# A minibinder on an ABC transporter ATPase: side chains at the interface

The most distinctive residue of this site is a tryptophan on the target's last helix, a broad aromatic surface beside an arginine and a phenylalanine. The target is an ABC transporter ATPase, possibly one domain of it, and the binder is a 73-residue minibinder.

Target sequence: MFTEYKNLPKNARVWIYQANREFTNKEVDFLSTKTQQFINSWTRHGDNLKGSFTIKYNQFLVLAVDESFNNVSGCSIDSSVHFVQQLQNDLNIDLMDKMNVTFKDNDTINLVKLSDFQKYAKENKITKDTIVFNNMVNTKEDFEQNWEVPAKDSWHNRFLV

Starting design: NKLLKKIQYIMWLAQGKSKEEVAELIKKKLSDEEIKELKENKEIYEEVALLIGNFLGIDDEDVDFIIDLILDQ

Predicted complex (target, then binder):
């Protein structure tokens, strides 16, 4: 059951799918249509989940569920992973590679492999104040407050020199 | 790296499970050849360790423990 993202509670559960490239405007329209269709059919034990999505920077697809309405199950999570895998095939894009790391450089979002991120941190090209994207946030509130933050305020801090 | 991609996919399916349950699921789904590769290839071990740490948000000691569970050690 689709609802507007703004109407979800602060404790709504979120999943962030970071693309390996920027979406085109046409791809954003496709993603928006397909994701809304998926959410309208998304269930736990035959009952509708209440959910939404948002797309950030034409590069992050965020799924969200109001678990106070109906909780997700393992089968619900499996369905969403299969849906995202289908999106990857449809767009020839990677949305699930956790070894890709994003950071901001002069309002541009850069994407590198984790090994290159570590190298840049050692070379002081990435610092404690570099803006990064903490894709490990689990709630709407954490996503709104703690997702786009200085590297020192995220798991990225472990690589800083 | 096909093994890294396989482990990553398994971890996406295992979201919400404990780190021990994730390790058990990975162990169950990997072939004997894939387990051998993880044991014997230092570069692959290091890449899998980084993936697990990044995916689960856990420190290196906990990552090594999880990999020991996968390798049945």
């Amino acid at each position: 059951m689709f609802t507007e993202y703004k109407n979800l509670p602060k404790n709504a559960r979120v999943w962030i799918y970071q693309a390996n490239r920027e979406f085109t405007n046409k791809e954003v329209d496709f993603l928006s249509t397909k994701t809304q269709q998926f959410i309208n059919s998304w269930t736990r034990h035959g009952d509708n989940l209440k959910g939404s999505f948002t797309i950030k920077y034409n590069q992050f697809l965020v799924l969200a569920v109001d678990e106070s309405f109906n909780n997700v199950s393992g089968c619900s999570i499996d369905s969403s992973v299969h849906f995202v895998q289908q999106l990857q095939n449809d767009l020839n894009i990677d949305l699930m590679d956790k070894m890709n790391v994003t950071f901001k450089d002069n309002d541009t979002i850069n994407l590198v492999k984790l090994s290159d991120f570590q190298k840049y941190a050692k070379e002081n090209k990435i610092t404690k104040d570099t803006i990064v994207f903490n894709n490990m946030v689990n709630t709407k509130e954490d996503f709104e407050q703690n997702w786009e933050v200085p590297a020192k305020d995220s798991w990225h801090n472990r690589f800083l020199v | 790296n096909k093994l890294l991609k396989k482990i990553q996919y398994i971890m996406w399916l295992a979201q919400g499970k404990s780190k021990e349950e994730v390790a058990e699921l990975i162990k169950k789904k990997l072939s004997d050849e894939e387990i051998k590769e993880l044991k014997e290839n230092k570069e692959i071990y290091e890449e899998v360790a980084l993936l697990i740490g990044n995916f689960l948000g856990i420190d290196d000691e906990d990552v090594d423990f999880i990999i020991d569970l996968i390798l049945d050690q």

That tryptophan is W155, with R158 and F159 close by. The rest of the site comprises a strand bearing R13, W15 and Y17, a helix bearing I77, D78, V81, H82 and Q85, and a loop running from M96 to M99. The binder lays helix 1 along the strand, the helix and the loop, while its helix 4 faces M99, K98 and W155. Structures and outcomes alike are computed, not measured: each verdict on binding comes from a predicted interface score. Each variant is compared with the running best and replaces it only if it is predicted to bind better.

## Helix 1 and the loop after it

The first variant is Y9F + G16D. Predicted affinity increases, and both mutations are carried forward. Y9, on the binder's helix 1, hydrogen-bonds to the target's H82 and Q85 and packs against Q85. F9 gives up those hydrogen bonds and packs on V81, Q85 and M96 instead. In the loop after the helix, G16 makes only slight contact with R13, whereas D16 forms a salt bridge with it and packs on I77. The new pairing of opposite charges probably helps, but the two mutations arrive together and their shares cannot be separated.

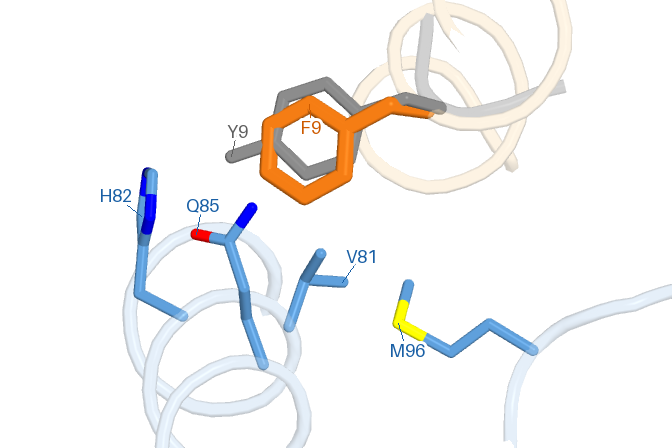
Y9F, with the old side chain in gray, the new one in orange and the target's V81, H82, Q85 and M96 in blue. In every panel, a dashed line is a polar contact in that particular model; a bond that most other predictions lack is treated as absent in the text.

Next comes K5Q + E47Y, one mutation near the start of helix 1 and one on helix 4. The pair is predicted to destabilize the complex severely, so the running best stands. There, K5 forms a salt bridge with the target's D94, and E47 just grazes M99. Glutamine is uncharged and cannot keep that salt bridge. The variant's predicted placement is too uncertain to read new contacts from, however, so the cause stays open.

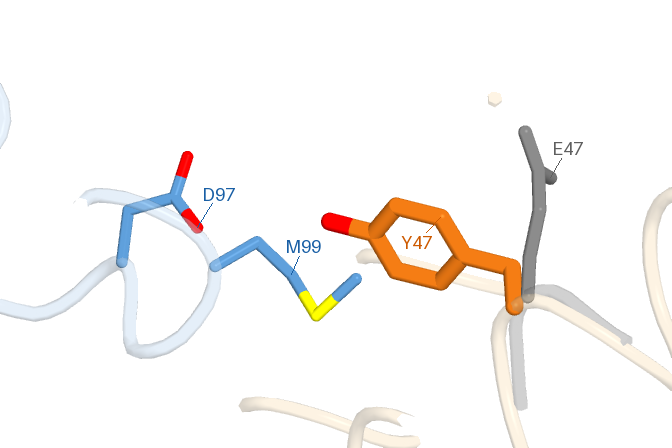
E47Y near the target's D97 and M99, with the variant laid onto the earlier design's pose.

W12Y + G57V pairs a swap in the middle of helix 1 with one in a loop beyond helix 4. It is predicted to be harmless: computed binding is about the same, and the running best is kept. W12 packs on Y17, V81, M96 and K98 of the target and hydrogen-bonds to the backbone of M96. Y12 retains every one of these contacts, plausibly because it is also aromatic with a polar group. At the other site, G57 lightly touches M136 and R158, while V57 packs on M136.

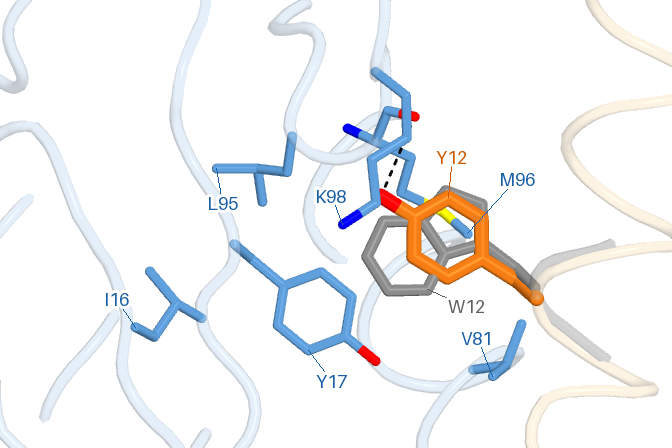
W12Y beside the target's I16, Y17, V81, L95, M96 and K98.

The variant K5S + L13A shortens two side chains on helix 1. Computed binding goes down by a wide margin, and neither mutation is kept. S5 finds no lasting partner in place of D94. L13 packs on D78 and V81, but A13 only brushes them and I77. Elsewhere, the binder's Q15 loses its hydrogen bond to W15, and D16 loses its salt bridge with R13. Alanine offers less nonpolar surface than leucine, which may contribute, though K5S could share the blame.

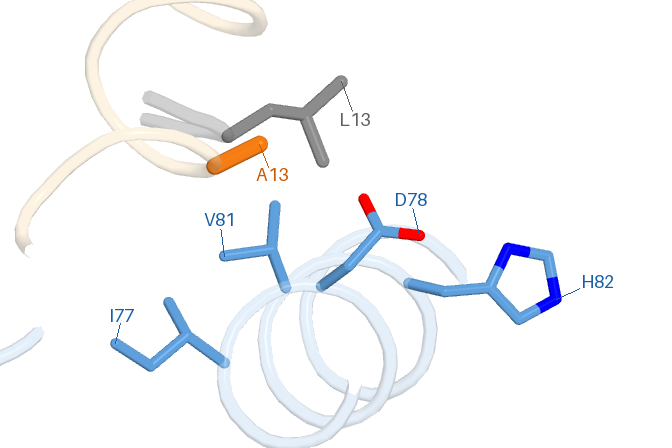
L13A beside the target's I77, D78, V81 and H82.

With D16E + G57H, the loop after helix 1 and the loop after helix 4 change together. The pair is predicted to be very harmful, and the running best is unchanged. E16 loses the contacts D16 makes with R13 and I77, although it carries the same charge. H57 hydrogen-bonds to Y17 and packs on I77 and V81. The whole binder sits differently in this prediction, so the contacts do not show which mutation is responsible.

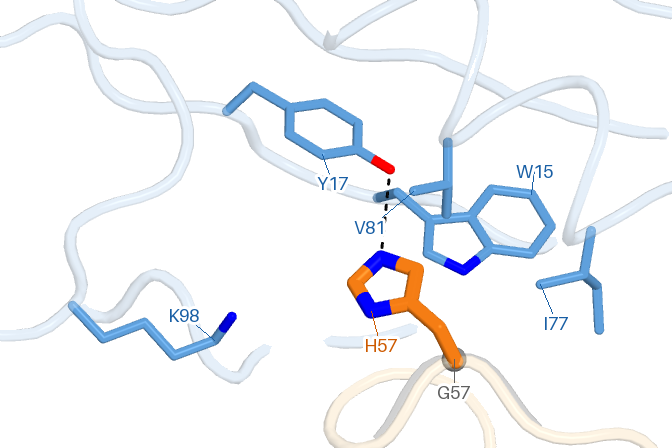
G57H near the target's W15, Y17, I77, V81 and K98, with the old binder laid onto the new pose.

F9M + W12L replaces both aromatic residues on the target-facing side of helix 1. Predicted affinity falls steeply, and the variant is set aside. M9 still packs on Q85 but no longer on V81 or M96. L12 packs only on M96, losing Y17, V81, K98 and the hydrogen bond to the backbone of M96. D16 also loses its contacts with R13 and I77, while Q8 gains packing on K98. Leucine's side chain cannot hydrogen-bond, a likely part of the loss, but the mutations are not tested apart.

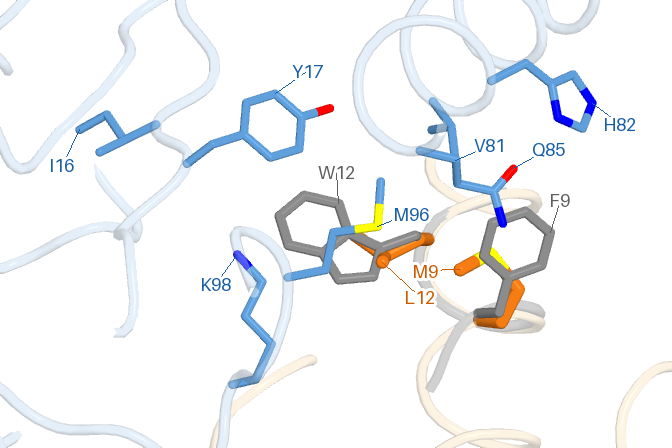
W12L and F9M beside the target's I16, Y17, V81, H82, Q85, M96 and K98.

## The M96–M99 loop and the W155 helix

Q8N + F55Y makes two conservative changes facing the target's loop, one from helix 1 and one from helix 4. Predicted affinity decreases, and neither is carried forward. Q8 hydrogen-bonds to the backbone of M96 and K98 and packs on D97. N8 keeps both hydrogen bonds but not the packing. Y55 packs on K98 just as F55 does. These small differences do not clearly explain the drop.

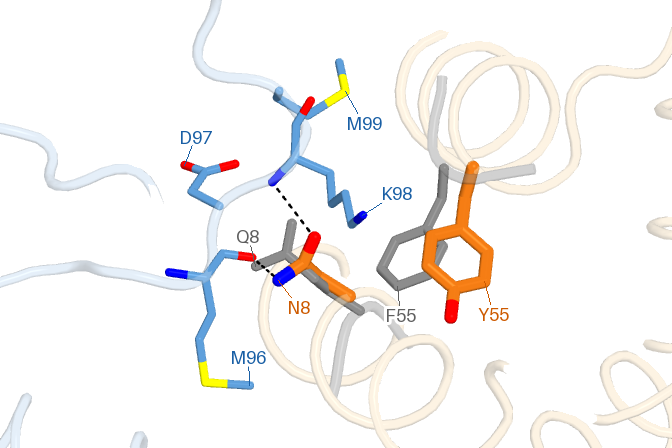
Q8N and F55Y beside the target's M96, D97, K98 and M99.

E47P stands alone, on helix 4. It is predicted to destabilize the complex strongly, and E47 stays. The glutamate has only a glancing contact with M99, whereas P47 packs on W155, R158 and F159 in a shifted binding pose. More contact at this residue therefore does not mean better predicted binding. Proline often disturbs helices, which may be the reason.

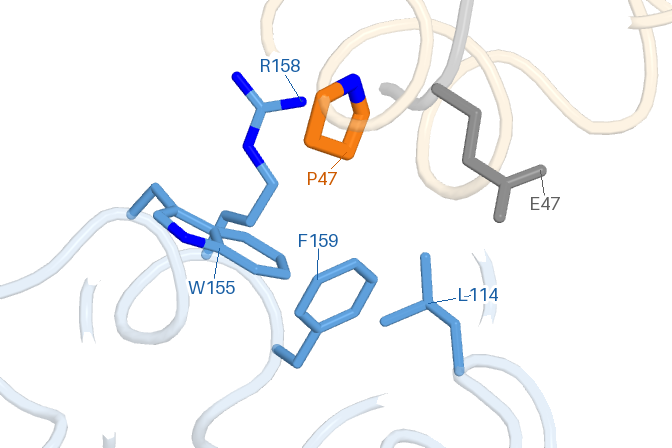
E47P near the target's L114, W155, R158 and F159, with the old binder laid onto the new pose.

W12E + F55N puts polar groups at two aromatic positions. Computed binding goes down, and the running best remains. E12 gains a salt bridge with K98 and still packs on V81 and M96, but it loses Y17 and the hydrogen bond to the backbone of M96. N55 continues to pack on K98. Nearby, Q8 swaps its hydrogen bonds to the loop backbone and its packing on D97 for packing on K98, and Q15 hydrogen-bonds to R13. It seems that the added charge pair does not make up for the lost aromatic contact.

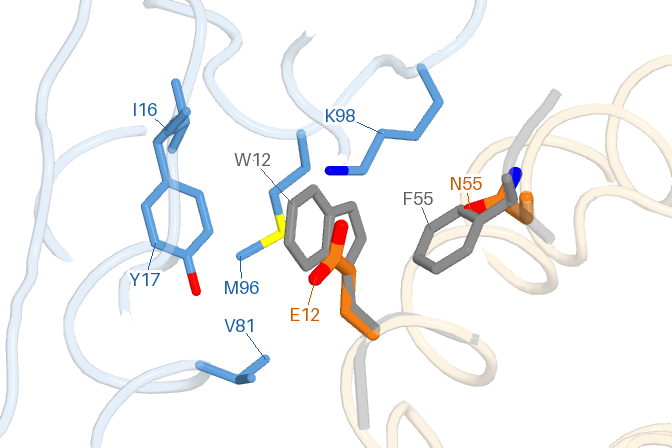
W12E and F55N beside the target's I16, Y17, V81, M96 and K98.

D16Y + G57E returns to the two loops. The pair is predicted to be harmful, and D16 and G57 are retained. Y16 packs on G74 and I77 but gives up the salt bridge with R13, and E57 packs on M136. A neutral tyrosine cannot replace the charge pairing with R13, a plausible reason for the drop, although E57 may also matter.

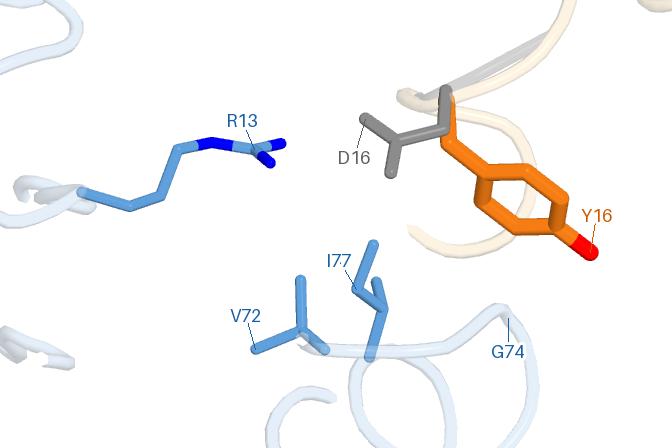
D16Y beside the target's R13, V72, G74 and I77.

N54L is a single mutation on helix 4. It is predicted to stabilize the complex, and L54 joins the running best. N54 hydrogen-bonds to the backbone of K98 and packs on L114 and W155; L54 packs on W155 alone. Around it, L50 gains packing on F159, Q15 a hydrogen bond to R13, and Q8 one to D97, while Q8 loses its hydrogen bond to the backbone of M96. Nonpolar leucine probably suits the broad face of W155 better than asparagine does.

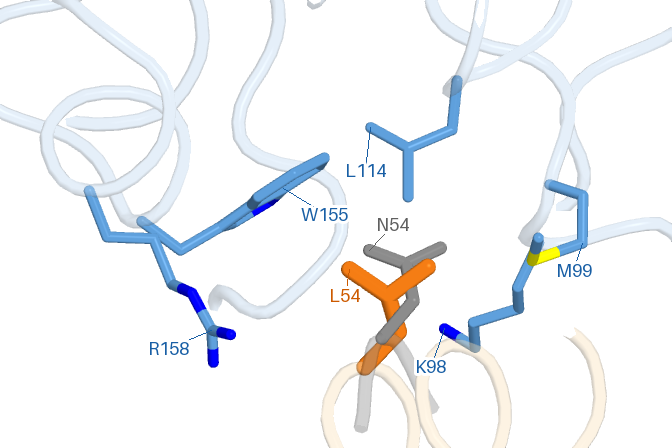
N54L beside the target's K98, M99, L114, W155 and R158.

## Position 8, helix 4 and the edges

Q8N + Y45K brings asparagine back to position 8, now with L54 in place and a different partner mutation. Predicted affinity rises, and both mutations are carried forward. N8 hydrogen-bonds to the backbone of M96 and K98, where Q8 reaches K98's backbone and the side chain of D97. Neither Y45 nor K45 has a lasting target contact, and K5 loses its salt bridge with D94. The extra backbone hydrogen bond may help, but the contacts do not settle how the gain divides.

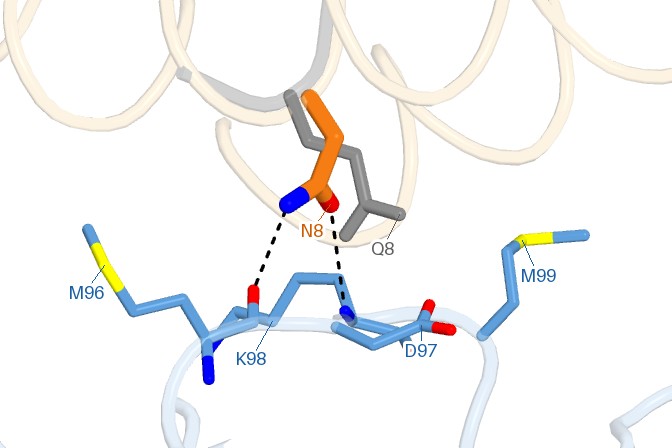
Q8N beside the target's M96, D97, K98 and M99.

N8F tests position 8 by itself. It is predicted to be severely harmful, and N8 is retained. The predicted placement is too unsure to describe new contacts. Even so, phenylalanine's side chain cannot form the hydrogen bonds that N8 makes to the backbone of M96 and K98, which likely counts against it.

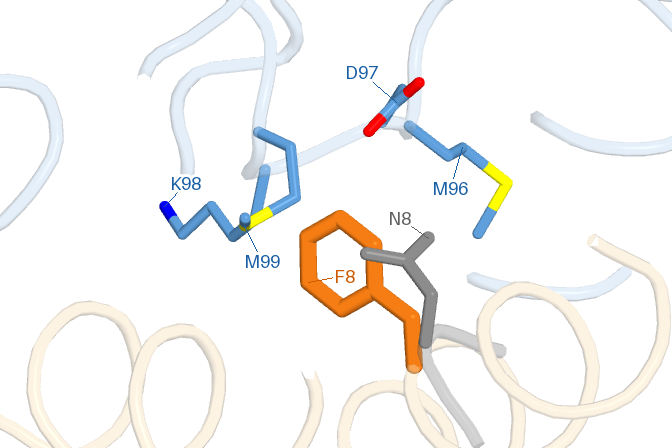
N8F near the target's M96, D97, K98 and M99, with the variant laid onto the earlier design's pose.

L51S + L54D makes two nonpolar positions on helix 4 polar. Computed binding drops drastically, and both leucines stay. L51 packs on M99, but S51 has no stable contact. L54 packs on W155; D54 instead uses its backbone to hydrogen-bond to R13, with its negative charge near the target's E67. The binder has moved, and a charge where leucine met W155 is a plausible cause, though S51 is not ruled out.

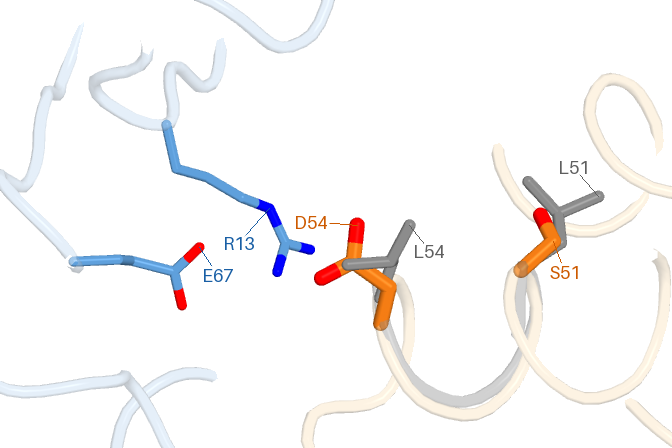
L54D and L51S near the target's R13 and E67, with the old binder laid onto the new pose.

N8Y + E47S combines a larger side chain on helix 1 with a smaller one on helix 4. Predicted affinity falls heavily, leaving the running best as it was. Y8 hydrogen-bonds to D97 and packs on D97 and M99, but loses the hydrogen bonds to the backbone of M96 and K98. S47 skims M99 much as E47 does. The lost backbone hydrogen bonds are the likelier reason, though the pair leaves some doubt.

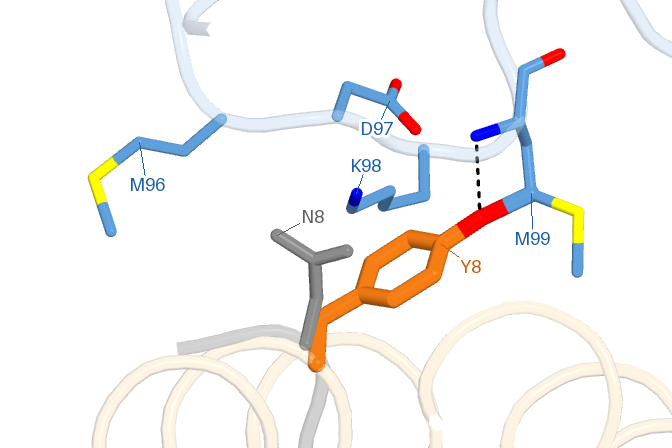
N8Y beside the target's M96, D97, K98 and M99.

D60K reverses a charge on helix 5. It is predicted to be harmless, with no real change, and D60 is kept. D60 forms a salt bridge with R158; K60, positive like R158, has no steady contact. That salt bridge therefore seems to add little to predicted binding.

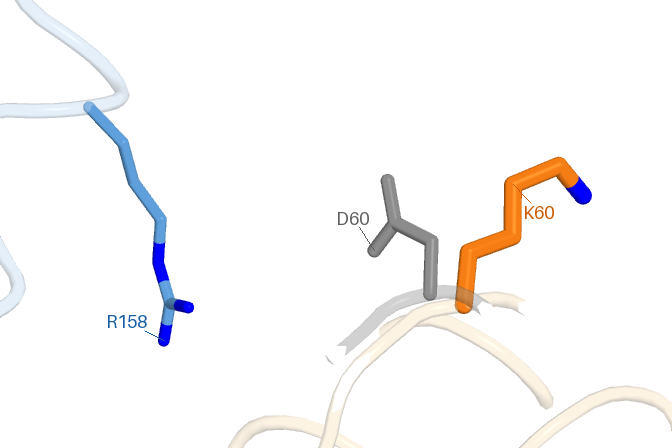
D60K beside the target's R158.

W12V + D16W alters helix 1 and its following loop together. The pair is predicted to destabilize the complex greatly and is not carried forward. V12 still packs on V81 and M96 but loses Y17 and the hydrogen bond to the backbone of M96. W16 packs on R13, G74 and I77 without the salt bridge. Q15 now packs on W15 rather than hydrogen-bonding to it, and the backbone of I58 hydrogen-bonds to R158. Valine is small and not aromatic, which probably hurts, but W16 may contribute.

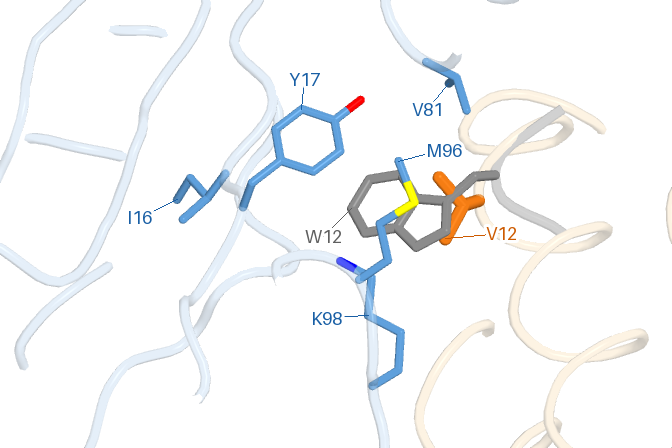
W12V beside the target's I16, Y17, V81, M96 and K98.

The overall best is thus the starting design with Y9F + G16D + N54L + Q8N + Y45K, and its predicted affinity is far higher than the start's.

Final design: NKLLKKINFIMWLAQDKSKEEVAELIKKKLSDEEIKELKENKEIKEEVALLIGLFLGIDDEDVDFIIDLILDQ

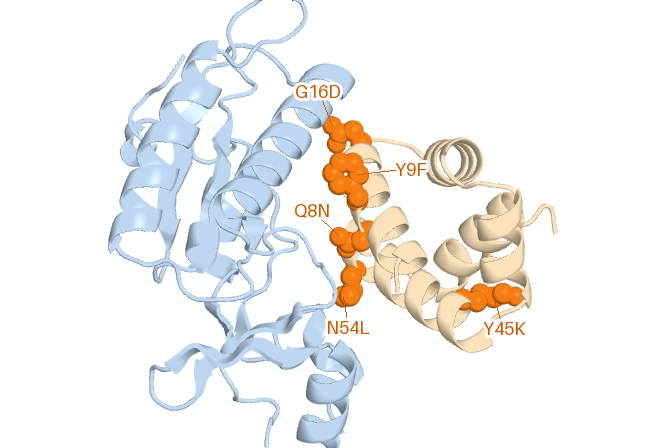
The whole final complex, with the target in pale blue, the binder in pale orange and the side chains that differ from the start as orange spheres.

## What this target wants from a binder

The predictions favor an aromatic residue at position 12, against Y17, V81 and M96: tryptophan and tyrosine do about equally well, while leucine, glutamate and valine all appear in weaker pairs. Phenylalanine at 9 and leucine at 13 fit the nonpolar surface around V81, though neither is tested alone. Position 8 favors a small polar side chain that hydrogen-bonds to the backbone of M96 and K98. Phenylalanine there is predicted to be very harmful by itself, and tyrosine fares badly in a pair.

On helix 4, leucine at 54 has the clearest support, since that single mutation improves predicted binding against W155. Leucine at 51, facing M99, is best kept nonpolar too, with less certainty. Aspartate at 16 suits R13; glutamate, tyrosine and tryptophan all sit in weaker pairs.

What to avoid is proline at 47, and polar or charged groups where leucines meet M99 and W155. The salt bridges at the edges look less important: the one to R158 can go without a real change, and the one to D94 is absent from the best design. Position 57 remains unresolved, because it never changes alone.